Q: The target is bacterial ferrous iron transport protein A.

Target sequence: MQERNRHQHGKRQRLQTGQEGHLSDLDRGQKAIVLDFHNDNAALRRRLLDMGITKGVEIEIKKIAPLGDPVDIRLRGYELCIRRKDMRSIDIKVVK

Starting minibinder: GKNFGYFEVNSGYDKETGNYYIIINKLKDEEKIEKIKKIQKKYKELFRKQLLGMFINYIEKDGKIIIKIYPESKENKELAKKIINEVIEVLKQ

Modelled complex:
Amino acid sequence: MQERNRHQHGKRQRLQTGQEGHLSDLDRGQKAIVLDFHNDNAALRRRLLDMGITKGVEIEIKKIAPLGDPVDIRLRGYELCIRRKDMRSIDIKVVK
Amino acid sequence: GKNFGYFEVNSGYDKETGNYYIIINKLKDEEKIEKIKKIQKKYKELFRKQLLGMFINYIEKDGKIIIKIYPESKENKELAKKIINEVIEVLKQ
């Protein structure tokens, strides 16, 4: 059996409602609830909290730039841009 | 200049987050608000096109306009200060 690439056809499989993953795994239009952060970078954690990205907040993926980065998200009634690499540190559960 | 009410401005640098910020409370002058929106949209678009190495977030909440700028390099720190000053100059009109 050949080594399986998790990015079948160059793409990740779409997370479904109720599944857990990283914010970076979501596609445009998906919504998720923040569960936790998994990173050792205190400065990144402070930045995410300062942006309003806290446990329990609902985040919607609004736009993904043509090169895949940055991503526009909506939370707490406002929109902001975020780097995909920083989204990898955010654990979520898909709600739509 | 037109001033339709009192407003408050706080700006600075937050070394724990690495952001430059300006928080404008109770601004009611629509012409000034539109100018500020144009400033932030310009730089947000440059970031989206990967022509600018910093985040810019614009938030309207509870009568406040909040702009936070997260430079990703030393040279972008000077640009972040320039952007904050651009906003301040609009407010002084």

A: Every structure and change in binding discussed here is computed, with none measured experimentally.

Q: What does Tyr70→Lys do, in a loop of the binder?

A: It is predicted to be severely damaging. Tyr70 rests against the target's Arg47 and Met51 and hydrogen-bonds to its Asp50, whereas the mutant cannot be placed reliably. Losing the ring and bringing a positive charge near Arg47 may both hurt.

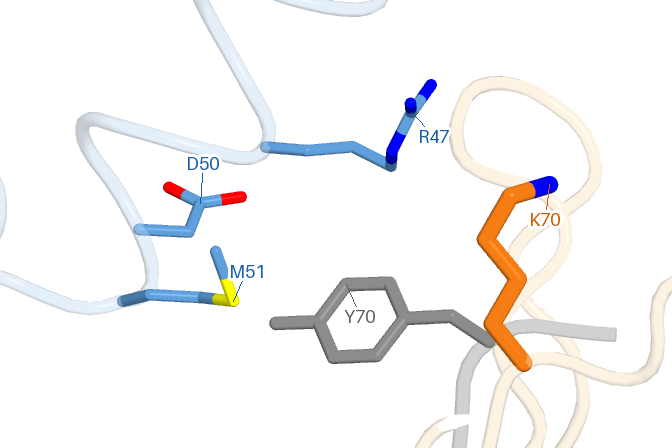
Tyr70→Lys beside target Arg47, Asp50 and Met51, with the old side chain gray, the new one orange and target residues blue. Throughout, dashed lines are the polar contacts of just the one model drawn; a bond that most other predictions lack is treated as absent in the text.

Q: And Phe55→Ile, also in a loop?

A: That is a predicted gain, and the mutant becomes the incumbent, the design later edits build on and are compared with. Phenylalanine contacts target Arg47 and Met51, while isoleucine keeps only Met51. A smaller hydrophobic group may fit more easily, though the contacts alone don't explain the gain.

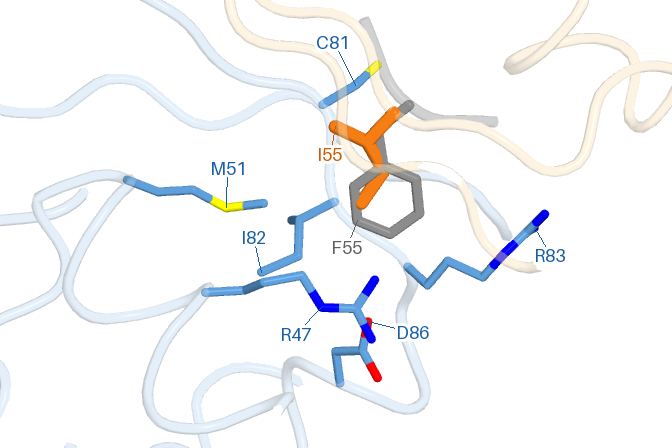
Phe55→Ile with target Arg47, Met51, Cys81, Ile82 and Arg83.

Q: How does Tyr70→Pro fare?

A: Predicted binding is far weaker, and no dependable binding arrangement emerges. Proline offers neither an aromatic face for target Arg47 and Met51 nor a hydroxyl for Asp50, and it may also distort the loop.

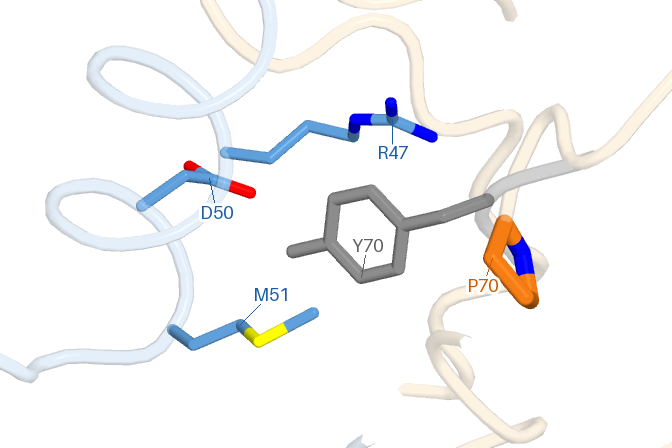
Tyr70→Pro overlaid on the earlier pose, with target Arg47, Asp50 and Met51.

Q: What about Asn57→Phe, in the binder's third strand?

A: It is inferior by the score. In the incumbent, Asn57 lies against target Leu80 and hydrogen-bonds to the backbone of Cys81. Phenylalanine meets target Tyr78 instead, and the binder shifts. Its Glu72 gains a salt bridge to target Arg47, but its Phe47 leaves target Pro70, Cys81 and Arg83.

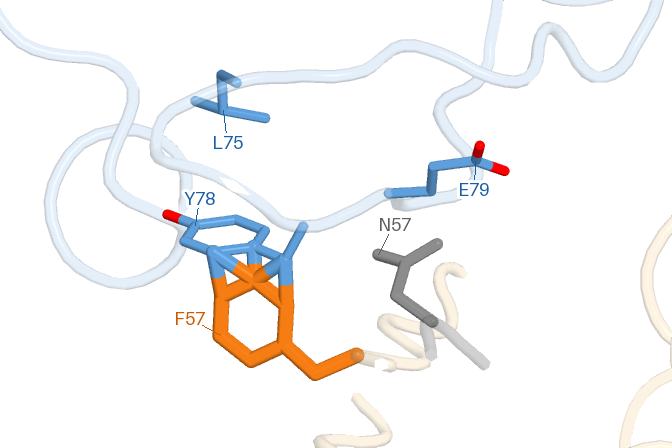
Asn57→Phe near target Leu75, Tyr78 and Glu79, with the old binder overlaid on the new pose.

Q: And Asn57→Leu?

A: The predicted loss is large, and the binder's placement becomes uncertain. Leucine is close to asparagine in size, but its side chain cannot hydrogen-bond to target Cys81, which suggests the amide matters.

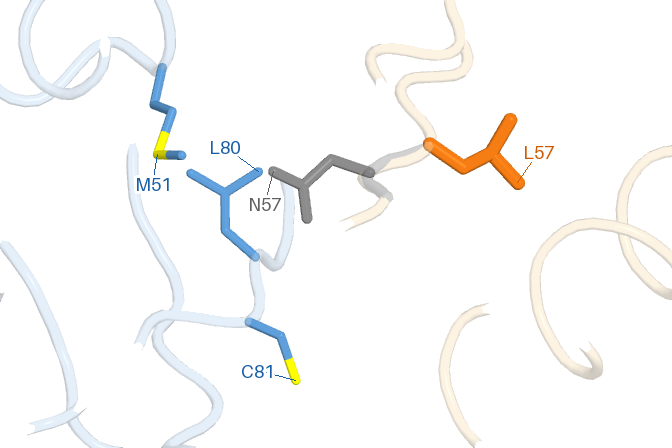
Asn57→Leu overlaid on the earlier pose, with target Met51, Leu80 and Cys81.

Q: What does Tyr70→Lys do now that Ile55 is present?

A: It is again predicted to be strongly deleterious, with no trustworthy pose. Ile55 apparently cannot compensate for losing tyrosine's contacts with target Arg47, Asp50 and Met51.

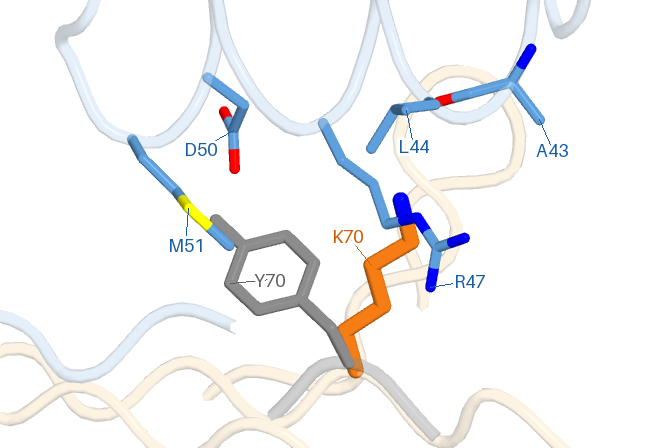
Tyr70→Lys overlaid on the earlier pose, with target Ala43, Leu44, Arg47, Asp50 and Met51.

Q: How about Asn57→Ile?

A: This mutant is far inferior by the score, and where it sits is unclear. Like leucine, isoleucine could offer target Leu80 a hydrophobic surface, but it has no polar group for the Cys81 backbone.

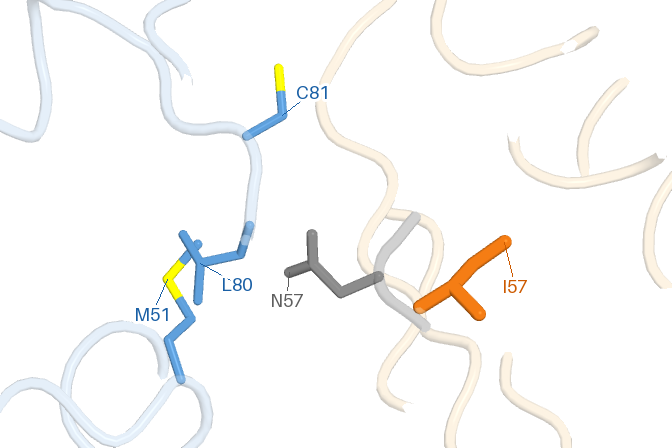
Asn57→Ile with target Met51, Leu80 and Cys81.

Q: What happens with Arg48→Glu, in the binder's first helix?

A: It is predicted to be advantageous and joins Ile55 in the incumbent. Arginine forms a salt bridge with target Asp72 but sits near the positive Lys63. Glutamate reverses this, pairing with Lys63 while lying near the negative Asp72. It keeps contact with target Pro70 and gives up Cys81. Binder Gln50 now reaches target Leu67, although binder Lys44 approaches the like-charged Lys63. Pairing with Lys63 may be the better bargain.

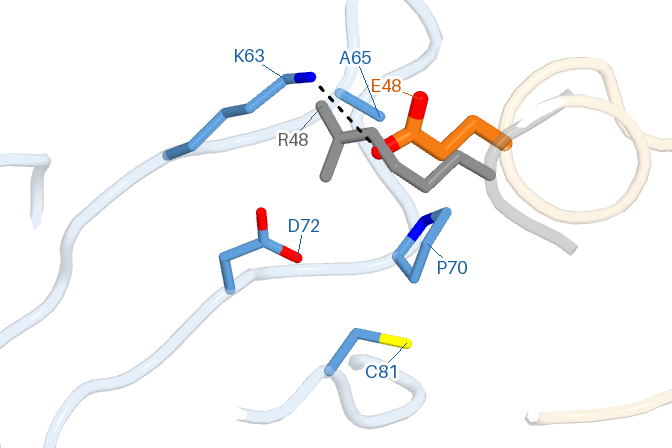
Arg48→Glu with target Lys63, Ala65, Pro70, Asp72 and Cys81.

Q: And the loop edit Thr17→Gln?

A: Predicted binding is weaker. Threonine nestles against target Arg46, Arg47 and Asp50. Glutamine still touches Arg46 and Asp50 and hydrogen-bonds to Arg47's backbone. However, binder Asn19 loses its hydrogen bond to Asp50, and binder Lys68 and Tyr70 lose packing against target Asp50 and Met51, respectively. The longer side chain may unsettle its neighbors.

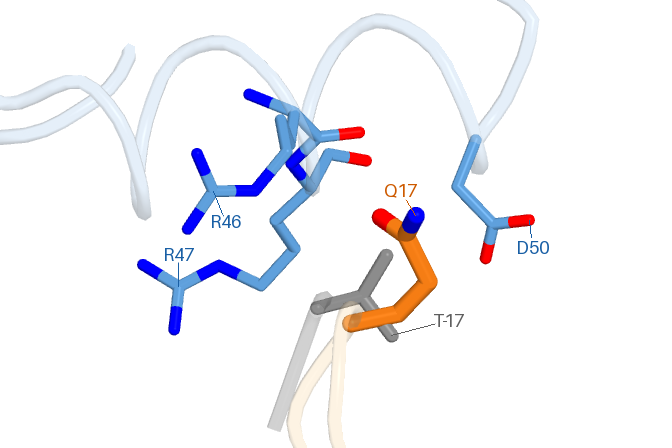
Thr17→Gln with target Arg46, Arg47 and Asp50.

Q: What of Tyr58→Pro, in the third strand?

A: It brings a large predicted loss. Tyrosine only grazes target Glu79, and proline makes no lasting contact. Despite new contacts elsewhere, binder Asn19 loses its bond to target Asp50, and binder Gln50 leaves target Leu67. Proline lacks a backbone NH, so it probably disrupts the strand.

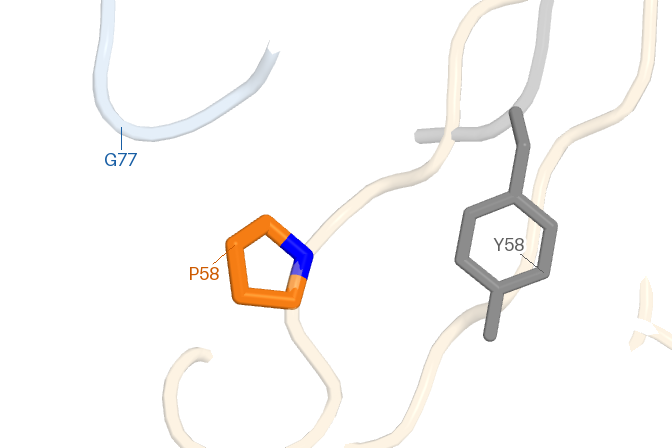
Tyr58→Pro near target Gly77, with the old binder overlaid on the new pose.

Q: How does Thr17→Glu compare with the incumbent?

A: It is predicted to be very damaging. Of threonine's target partners, glutamate keeps only Asp50, which shares its charge, and binder Lys68 stops packing against that aspartate. Repulsion plausibly compounds the extra length that glutamine also has.

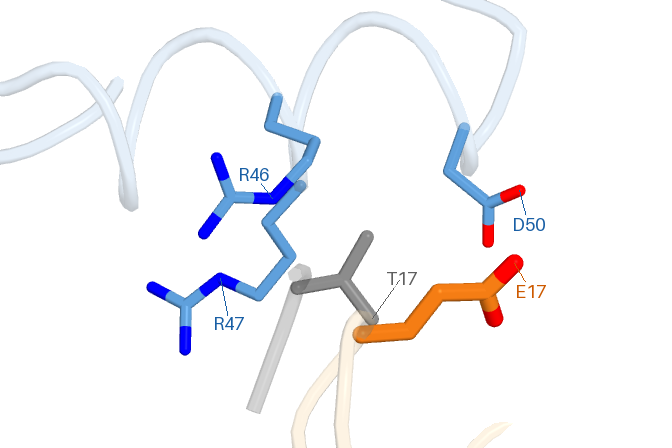
Thr17→Glu with target Arg46, Arg47 and Asp50.

Q: And Asn57→Tyr?

A: Predicted binding is much weaker. The ring lies against target Met51, abandoning Leu80 and the bond to Cys81. Binder Tyr70 loses Met51, perhaps displaced, while binder Thr17 and Gln50 lose target Arg46 and Leu67, respectively.

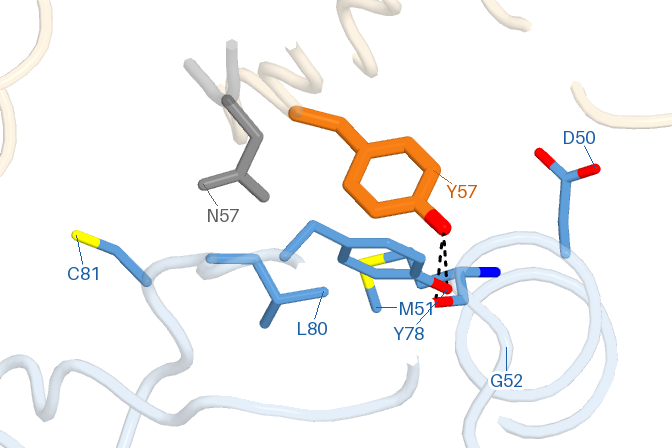
Asn57→Tyr with target Met51, Tyr78, Leu80 and Cys81.

Q: What does Tyr70→Asn give?

A: A predicted loss. Asparagine merely brushes target Arg47, without tyrosine's hold on Met51 and Asp50. Binder Ile59 gains target Leu80, but binder Asn19 loses its bond to Asp50. A short polar group seems unable to span this patch.

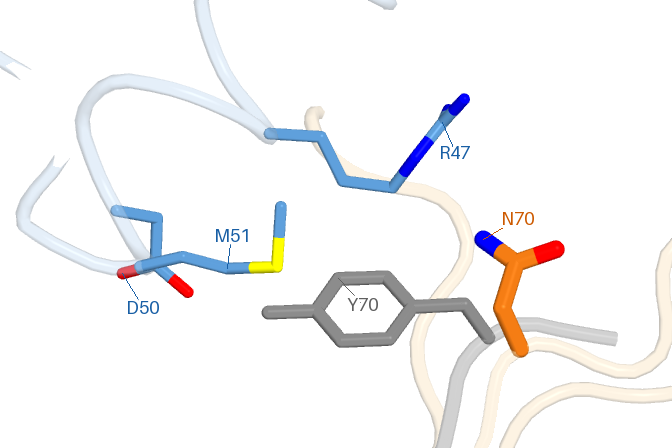
Tyr70→Asn with target Arg47, Asp50 and Met51.

Q: How about Ile56→Trp, in the third strand?

A: It is predicted to be highly deleterious. Isoleucine only skims target Cys81, and tryptophan makes similarly faint contact with Leu80 and Cys81, which explains little. Binder Ile55 gains target Arg83, while binder Gln50 loses its hydrogen bond to the backbone of target Asp69, so the added bulk may act indirectly.

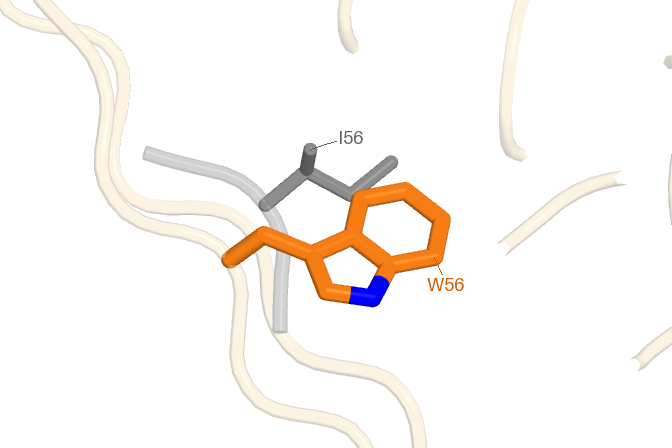
Ile56→Trp, with no target residue close enough to draw.

Q: And Ile59→Asn, further along that strand?

A: By the score, it is far inferior. Isoleucine leans on target Tyr78, whereas asparagine finds no consistent partner. The binder moves, and its Glu48 loses the salt bridge to target Lys63. The hydrophobic contact likely helps hold the whole binder in position.

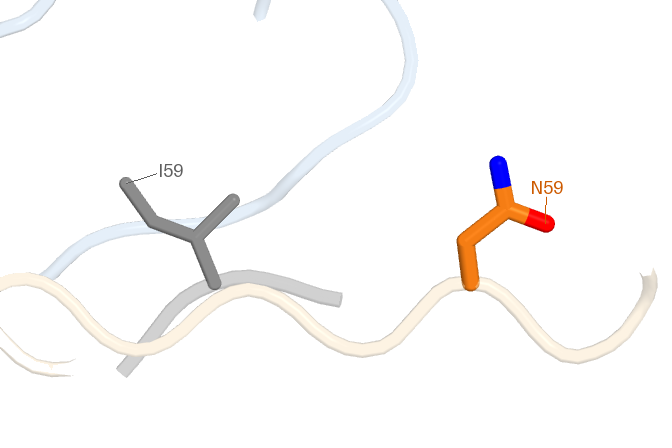
Ile59→Asn, with the old binder overlaid on the new pose and no target residue close enough to draw.

Q: What happens with Gly53→Tyr, in a binder loop?

A: Predicted binding is stronger, so the incumbent takes on Tyr53. Glycine hardly reaches target Arg83, but tyrosine settles against it, and aromatic rings generally suit arginine's flat, charged end. Binder Phe47 trades target Cys81 for Asp69, binder Glu48 and Ile55 gain target Ala65 and Cys81, respectively, and binder Thr17 loses target Arg46.

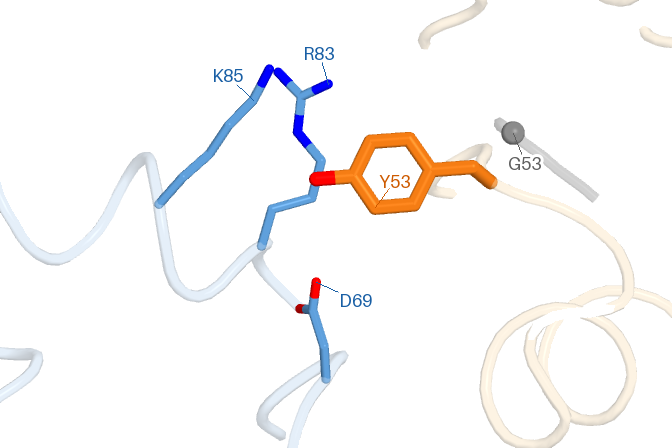
Gly53→Tyr with target Asp69, Arg83 and Lys85.

Q: And Asn57→Val on that background?

A: The result is a large predicted loss. Valine contacts target Tyr78 in place of Leu80 and Cys81, and the binder repositions. Its Glu16, Phe47 and Gln50 lose target Arg46, Asp69 and Leu67, respectively. The missing hydrogen bond to Cys81 is again a likely cause.

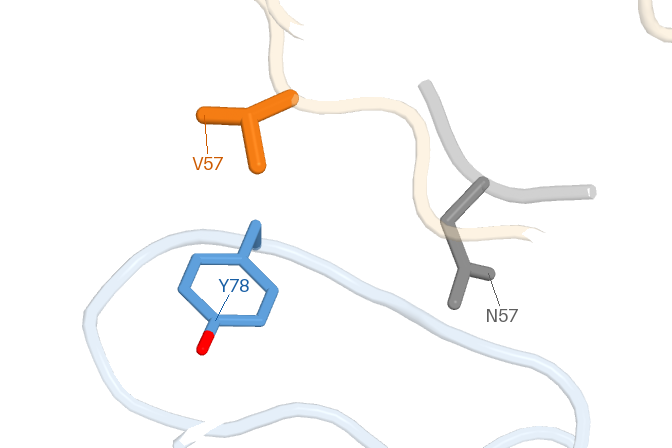
Asn57→Val near target Tyr78, with the old binder overlaid on the new pose.

Q: Which design ranks highest overall?

A: The mutant carrying Phe55→Ile + Arg48→Glu + Gly53→Tyr is far superior to the start by the score, and its interface is predicted with confidence.

Its sequence: GKNFGYFEVNSGYDKETGNYYIIINKLKDEEKIEKIKKIQKKYKELFEKQLLYMIINYIEKDGKIIIKIYPESKENKELAKKIINEVIEVLKQ

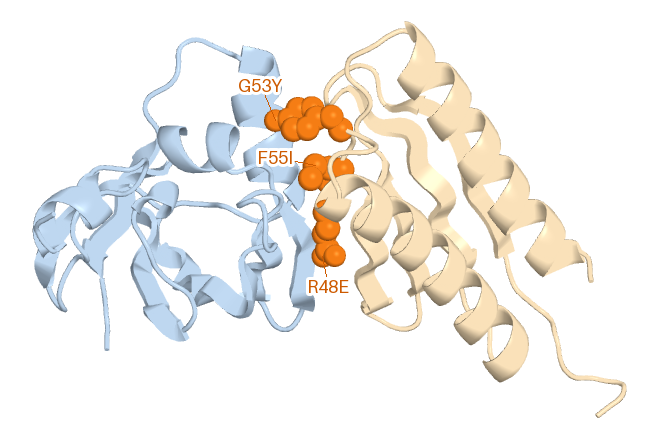
The final complex, with the target pale blue, the binder pale orange and the side chains of Glu48, Tyr53 and Ile55 as orange spheres.

Q: So what does this target want from a binder?

A: Along the target's strand, the predictions favor binder Asn57, whose amide can bond to the backbone of target Cys81, and hydrophobic Ile59 against target Tyr78. At the helical patch of target Arg47, Asp50 and Met51, they favor the binder's aromatic Tyr70 and compact Thr17, with its Lys68 pairing with Asp50.

Around target Arg83, they prefer tyrosine to glycine at binder position 53, and isoleucine to phenylalanine at 55, where it ends up against target Cys81, Ile82 and Arg83. Binder Phe47 and Glu72 also meet that arginine. At binder position 48, they prefer glutamate, paired with target Lys63.

They disfavor hydrophobic or aromatic replacements for binder Asn57, removing the ring at 70, longer or acidic side chains at 17, and polar asparagine at 59. They also warn against tryptophan at 56 and proline at 58, even though those strand positions scarcely meet the target.